The target is the HTH-type transcriptional repressor KstR2 from Thermodesulfobacteriota.

Target sequence: MANKNNTRELLLAVATELIYKKGYSGTSIRDVGMKAKMSNSLLYHYFKDKEDILFQIILAESQELLGRLLDIEKRVEDPLDRLKEMFTIHIGHGLKKQSKILVEELNWVTGKRKTTLNSYQQQIYGVYVRQLRSLTEEGRIQGVPPSVAAFSIFGMINWFYKWYKEGGALSTEEVSKALMKVAFYGLMGLEPNNGEV

Starting nanobody, numbered sequentially along the chain: ELQLVESGGGLVQAGGSLTVSCAASGRTFSTNSMGWSRQAPGKERELVAVIDFFGGTEYADTVKGRFTISRDNAKNTLYLQMNSLKPEDTAMYYCAATGIFFQGFQYWGQGTQVTVSG

Predicted complex (target, then binder):
Amino acid sequence: MANKNNTRELLLAVATELIYKKGYSGTSIRDVGMKAKMSNSLLYHYFKDKEDILFQIILAESQELLGRLLDIEKRVEDPLDRLKEMFTIHIGHGLKKQSKILVEELNWVTGKRKTTLNSYQQQIYGVYVRQLRSLTEEGRIQGVPPSVAAFSIFGMINWFYKWYKEGGALSTEEVSKALMKVAFYGLMGLEPNNGEV
Amino acid sequence: ELQLVESGGGLVQAGGSLTVSCAASGRTFSTNSMGWSRQAPGKERELVAVIDFFGGTEYADTVKGRFTISRDNAKNTLYLQMNSLKPEDTAMYYCAATGIFFQGFQYWGQGTQVTVSG
């Protein structure tokens, strides 16, 4: 069945395109209305202000990602298999304009809206770190604190979200696969000889 | 900007106990992961303990069972209770906090010195 609010979804898609191209500060409510061929009064029916539009773009992306990560945690029993699927899904979200907007424009969101979005970031982190803690407790990861392993994973994802540019020498799939290979060889594949450094 | 200020360091005898504190000011920081690191003279900085938003904790093997990290969100304060102290625990102890993207500790205090003698 089609979504009941196709107008709201169209407005968010148009706003996403404009904010992605021109930035939050470079985009006005009027720009969104003109591009969507809708009046400003219709936009204010769906959104309280410009910040609300940005908030709803980031919120929807955060909810979708968290939902997919939690589904993997429910469906997949082994923490390592969970992490591999979670990383694959998470990197794939980096192809979305909404994810690039999140990492570049989140500071424009303020107050209670910002607190809500931060809560989703914390929950996404929590999903990863509990898998890594399980692996550490099982002895399958050694010599790397689970929080540091999680920080490294998010560092790679954030690098991909901010720095990867379409049209470079490697496709998005090639870069995504390389990052996953680095992450898993670093965590699971290669052990330092005798633990000596 | 979030600012972190440690206190409570000092001289203590081996086998003794000490609590160091970290006061957070500026923006409220109760929702981020926080931690303690230490650096002894001539050694690399070592992550000692971490506490996340959900209350999950981690400890370095060198301190597990002796040190306890805790937070008081009403006071915006992080604590490290150190028991059964050894001379090897002598170090500058640094408070740290994550940023919103959890890609590492991005906020650091200036440190408090703990010296364990005997």

All structures and changes in binding described here are computed predictions, not laboratory measurements.

## Round 1: S33T

S33T, in the binder's CDR1, makes the modelled interaction stronger and becomes the template. Ser33 only grazes target Tyr125, whereas Thr33 packs against that ring and hydrogen-bonds to target Gln122 through both backbone and side chain. Threonine keeps the hydroxyl and adds a methyl, which probably fills space beside the ring while orienting the polar group.

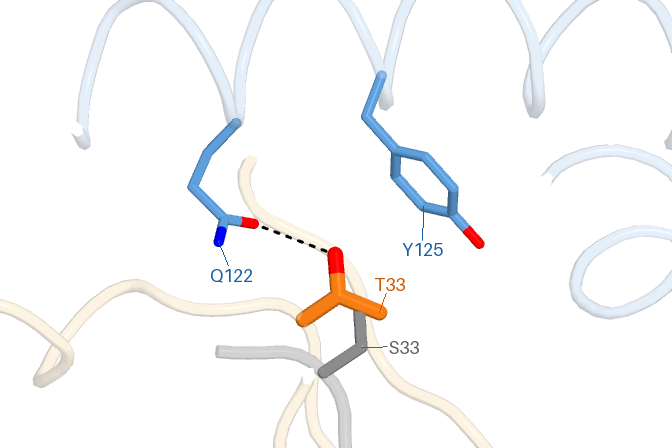
S33T beside target Gln122 and Tyr125, with the old side chain in gray, the new one in orange and target residues in blue. Dashes in these pictures mark polar contacts in a single prediction; only those that persist from model to model count as bonds in the text.

## Round 2: T28S

T28S, also in CDR1, ranks lower, so the template keeps Thr28. The threonine brushes target Thr115 and Asn118, while serine makes no lasting contact. Even at this edge of the interface, the methyl may supply useful packing or help shape the loop.

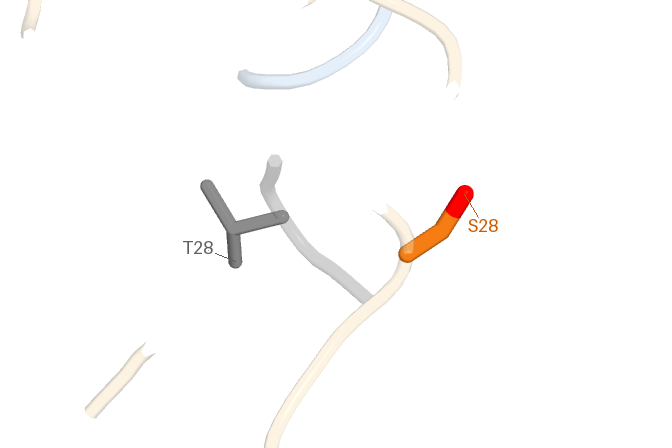
T28S with the old binder laid onto the new pose and no target residue close enough to draw.

## Round 3: F53T/G56D

The CDR2 pair F53T/G56D leaves the ranking about level and is not kept. Phe53 lies against target Gln122 and Gln123; Thr53 retains only Gln122 but adds a hydrogen bond to it. Asp56 forms a salt bridge with target Arg133, which glycine hardly reaches.

Elsewhere, binder Phe101 gains packing with target Gln121, while binder Val50 and Phe54 lose theirs with target Ser147 and Gln123, respectively. The gains and losses plausibly cancel.

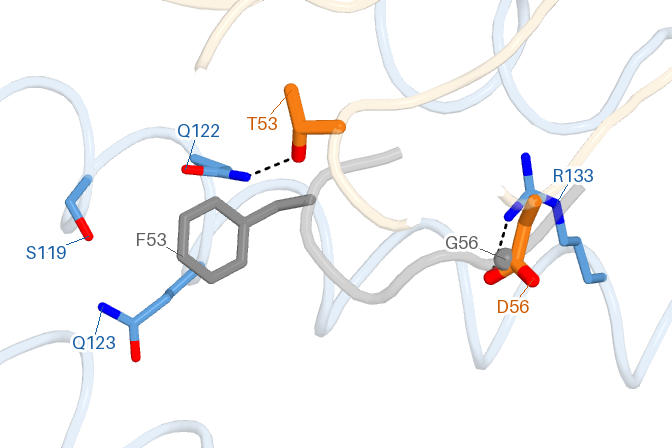
F53T/G56D with target Ser119, Gln122, Gln123 and Arg133.

## Round 4: F53V/G104K

F53V/G104K is far less likely to bind, by the model, and is dropped. No reliable pose emerges, so only the old contacts offer clues. Valine shortens the side chain that covers target Gln122 and Gln123, and lysine puts a long, charged group where CDR3 Gly104 skims target Phe151. Crowding there is plausible, but neither change is tested alone.

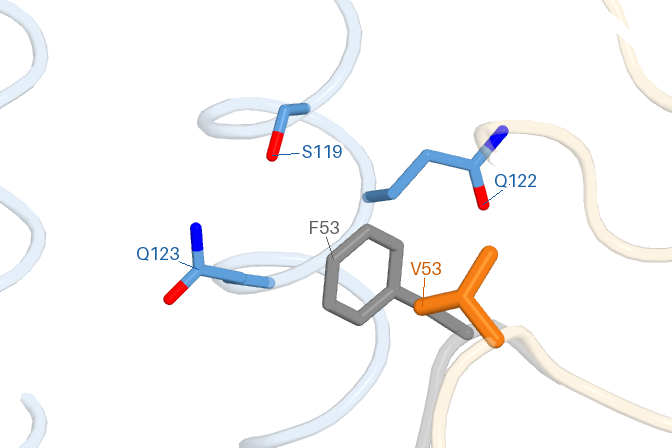
F53V with target Ser119, Gln122 and Gln123.

## Round 5: I100Y/G104V

With I100Y/G104V in CDR3, the modelled interaction gets much weaker, and the template stands. Ile100 normally rests on target Leu106 and Asn118, but this variant cannot be placed with confidence. It shares the loss of Gly104 with the previous round, suggesting that the loop needs glycine's small size or backbone freedom. The bulkier Tyr100 could also contribute.

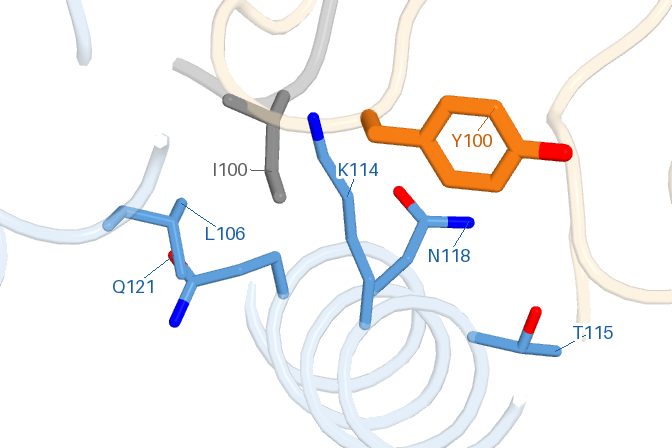
I100Y among target Leu106, Lys114, Thr115, Asn118 and Gln121.

## Round 6: T57Q/I100T

T57Q/I100T underperforms in silico and is set aside. CDR2 position 57 stays in marginal contact with target Arg133 either way. Thr100 gives up isoleucine's packing on target Leu106 and Asn118, keeping just a light touch on the leucine, although binder Phe101 picks up target Gln121. A smaller, more polar residue facing leucine is the likelier cost, though Gln57 cannot be excluded.

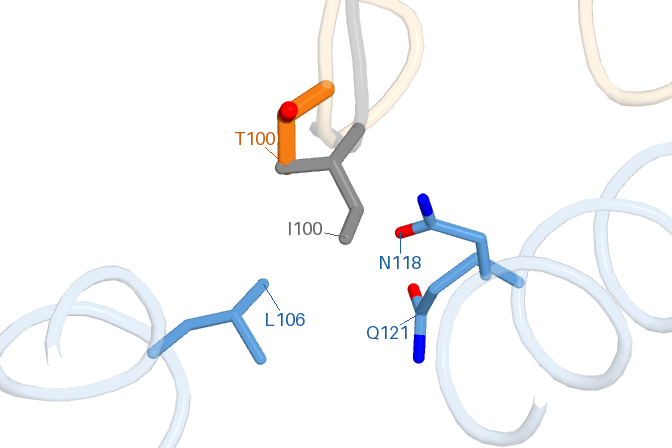
I100T with target Leu106, Asn118 and Gln121.

## Round 7: F29M/T31S

F29M/T31S in CDR1 is predicted to destabilize the complex and is not carried forward. The contacts do not explain this. Ser31 makes a backbone hydrogen bond to target Gln122, which Thr31 only brushes, and binder Glu58 gains packing on target Arg133. Neither residue at position 29 steadily touches the target. Phenylalanine there often supports CDR1 from within, so the cost may be internal.

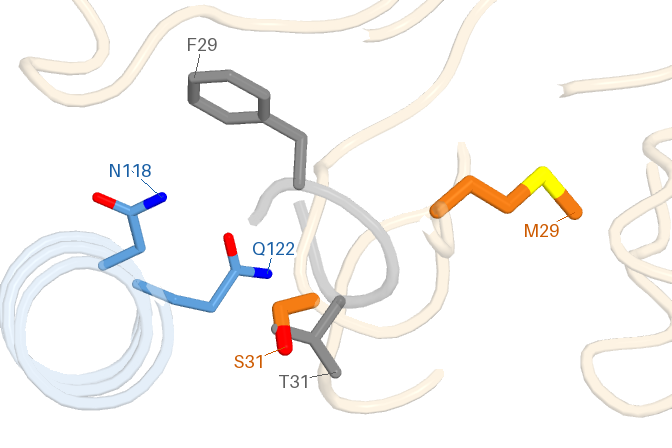
F29M/T31S with target Asn118 and Gln122.

## Round 8: N32F/I100W

N32F/I100W ranks below the template, which stays in place. The variant's pose is uncertain, but phenylalanine cannot reproduce the side-chain hydrogen bond from CDR1 Asn32 to target Asn118. Tryptophan may also be too large for the spot Ile100 occupies beside target Leu106. Either change could account for the drop.

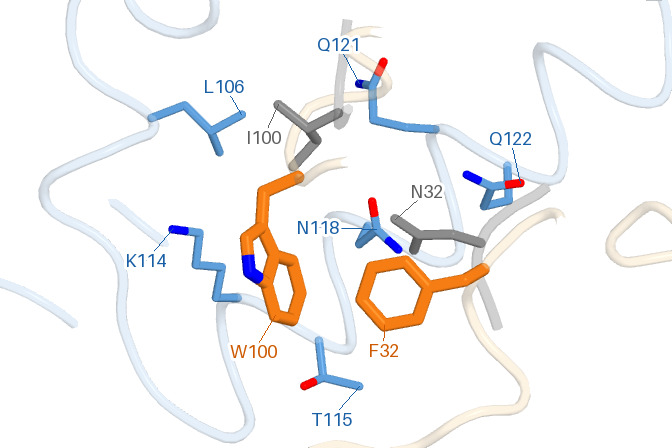
N32F/I100W with target Leu106, Lys114, Thr115, Asn118, Gln121 and Gln122.

## Round 9: F102M

F102M in CDR3 outperforms the template in silico by a wide margin and replaces it. Met102 packs against the same target residues as Phe102, namely Gln121, Gln122, Tyr125 and Phe154, and binder Phe101 even loses contact with target Leu102. The contact partners alone therefore do not explain the gain. A flexible thioether may simply fit this partly aromatic, partly polar site better than a rigid ring.

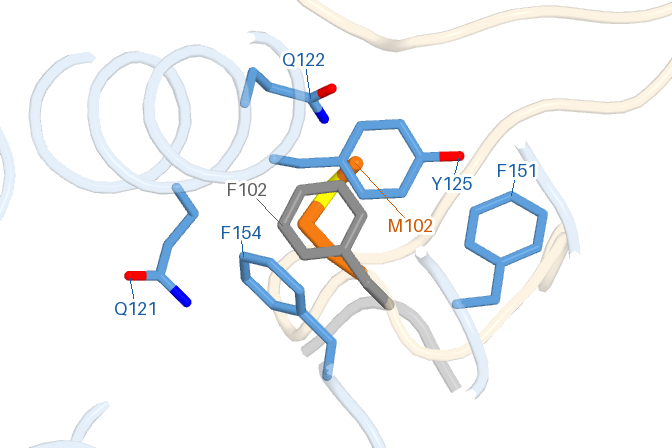
F102M among target Gln121, Gln122, Tyr125, Phe151 and Phe154.

## Round 10: F105V

F105V ranks far lower, and the template keeps its phenylalanine. This CDR3 ring packs against target Phe151, and with valine the model finds no dependable pose. Valine is hydrophobic too, so the position probably needs the reach or broad face of the ring.

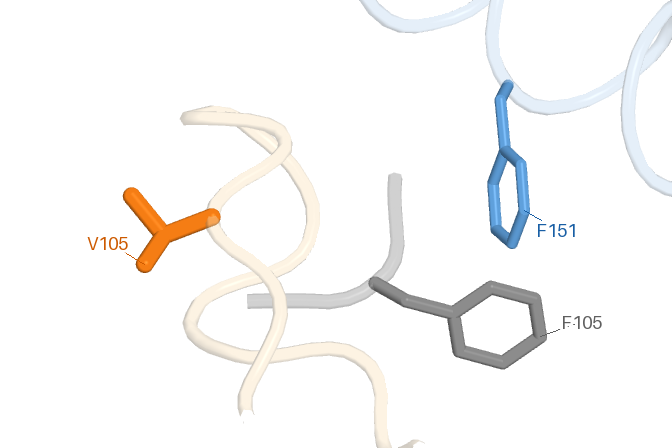
F105V laid onto the earlier design's pose, beside target Phe151.

## Round 11: T57I/T98Y

T57I/T98Y greatly weakens the modelled interaction and is discarded. In the template, Thr57 hardly meets target Arg133, while CDR3 Thr98 hydrogen-bonds to target Gln122 and packs against Phe151. Tyrosine carries its hydroxyl much farther out and may not fit between them. That makes it the main suspect, though the paired changes and an unreliable pose leave the cause open.

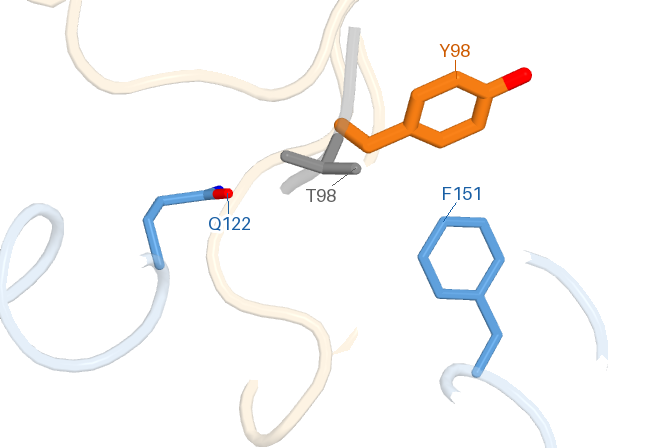
T98Y with target Gln122 and Phe151.

## Round 12: T31K/F101P

By the model, T31K/F101P is about as likely to bind as the template, which is retained. Thr31 by now hydrogen-bonds to target Asn118, whereas Lys31 merely grazes Gln122. Pro101 loses phenylalanine's packing on target Val103 and Leu106 and its backbone hydrogen bond to Asn158, only brushing Gln121. Binder Gln103 also lets go of target Gly155 and Asn158.

In exchange, binder Ile100 gains packing on target Leu117 and Gln121, and the binder backbone at Met102 bonds to that glutamine. CDR3 seems able to compensate by shifting its contacts.

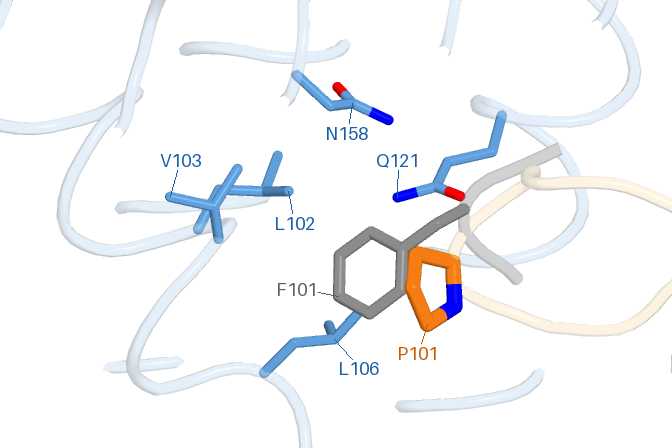
F101P with target Leu102, Val103, Leu106, Gln121 and Asn158.

## Round 13: D52Y

D52Y in CDR2 is predicted to destabilize the complex severely, so Asp52 stays. The aspartate forms a salt bridge with target Arg133, and the tyrosine variant has no trustworthy pose. Losing the charge pair is a likely cause, and the added bulk may compound it.

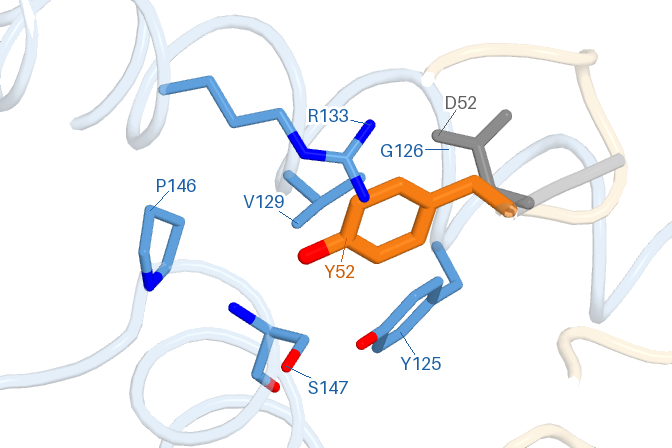
D52Y laid onto the earlier design's pose, with target Tyr125, Gly126, Val129, Arg133, Pro146 and Ser147.

## Round 14: I100H/F101L

I100H/F101L ranks about even with the template and is not adopted. His100 preserves isoleucine's packing on target Leu106, Lys114 and Asn118, and trades a backbone hydrogen bond to Gln121 for a bond to Asn118. Leu101 loses target Leu106 but keeps Val103 and the backbone bond to Asn158. Much the same surface remains covered, which may explain the tie.

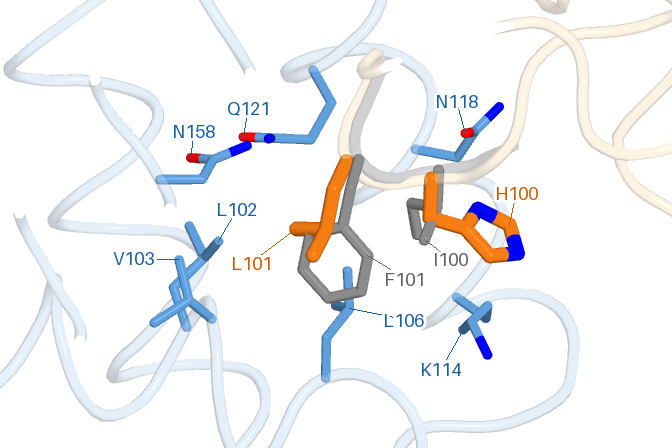
I100H/F101L with target Leu102, Val103, Leu106, Lys114, Asn118, Gln121 and Asn158.

## Round 15: F54D/G56A

The modelled interaction gets stronger with F54D/G56A, and this CDR2 variant becomes the template. Phe54 packs along target Gln123, Gly126 and Arg130, whereas Asp54 just reaches Arg130. Ala56, like glycine, only skims target Arg133, and binder Gln103 gains packing on target Phe154.

The local contacts offer little explanation. Aspartate may suit the positive charge of the nearby arginines, or alanine may steady the loop, but neither change can be credited separately.

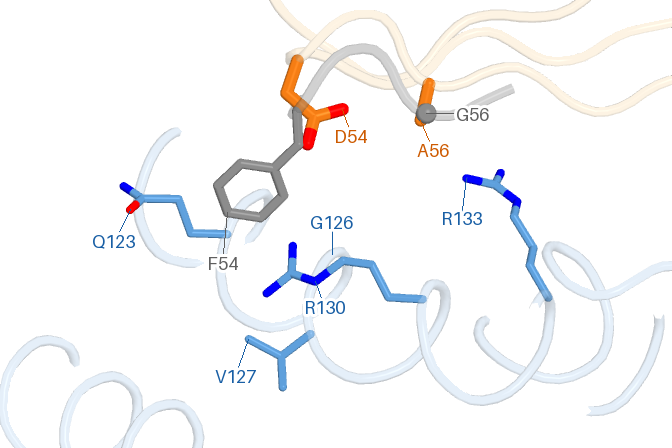
F54D/G56A with target Gln123, Gly126, Val127, Arg130 and Arg133.

## Round 16: Q103N

Q103N makes essentially no difference in silico, and the template keeps Gln103. This CDR3 glutamine lies against target Phe154, Gly155 and Asn158 and hydrogen-bonds to the last. The shorter asparagine retains only Phe154, suggesting that the other contacts add little net benefit.

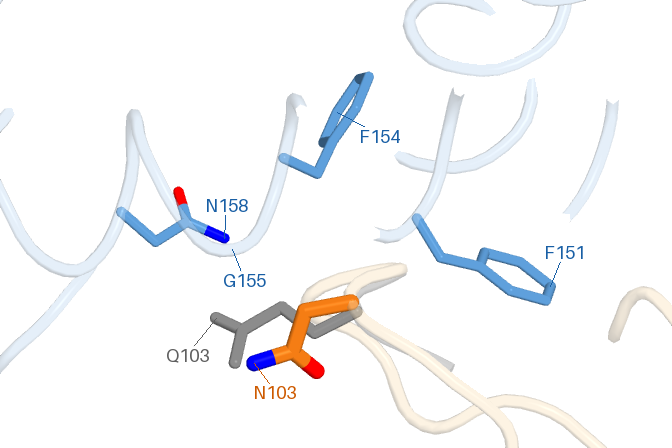
Q103N with target Phe151, Phe154, Gly155 and Asn158.

## What the predictions favor

The best design carries S33T/F54D/G56A/F102M, ranks far above the start and has a confidently predicted interface.

Final sequence: ELQLVESGGGLVQAGGSLTVSCAASGRTFSTNTMGWSRQAPGKERELVAVIDFDGATEYADTVKGRFTISRDNAKNTLYLQMNSLKPEDTAMYYCAATGIFMQGFQYWGQGTQVTVSG

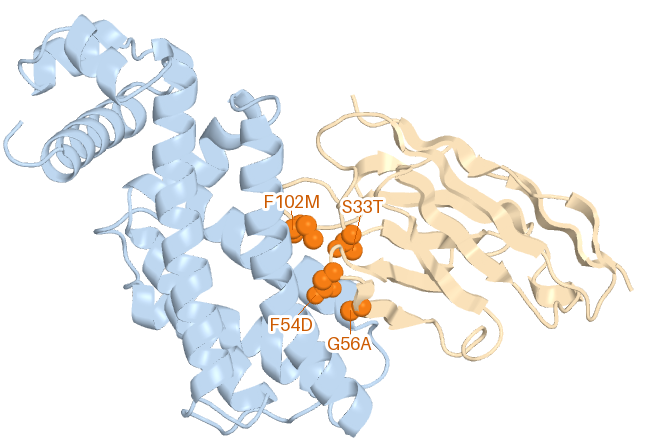
The whole final complex, with the target in pale blue, the binder in pale orange and side chains that differ from the start as orange spheres.

The predictions favor a CDR3 that lays well-fitted hydrophobic side chains against the target's helices. The clearest preferences are methionine at binder position 102, against target Tyr125 and Phe154, and phenylalanine at 105, against target Phe151. Binder position 100 appears to suit a medium-sized residue that reaches target Leu106, while 101 and 103 are more forgiving.

Around that core, the model favors compact polar residues: binder Thr33 and Thr98 bond to target Gln122, and binder Asn32 to target Asn118. Threonine also beats serine at binder position 28. In CDR2, acidic side chains complement the target's arginines, with binder Asp52 and Glu58 pairing with Arg133, although Glu58 is never varied.

By these predictions, avoid shrinking binder Phe105 or exchanging Asp52 for a bulky neutral ring. Replacing Gly104 or Phe29, or putting large aromatics at binder positions 32, 98 or 100, also looks unfavorable, though that evidence comes only from paired changes.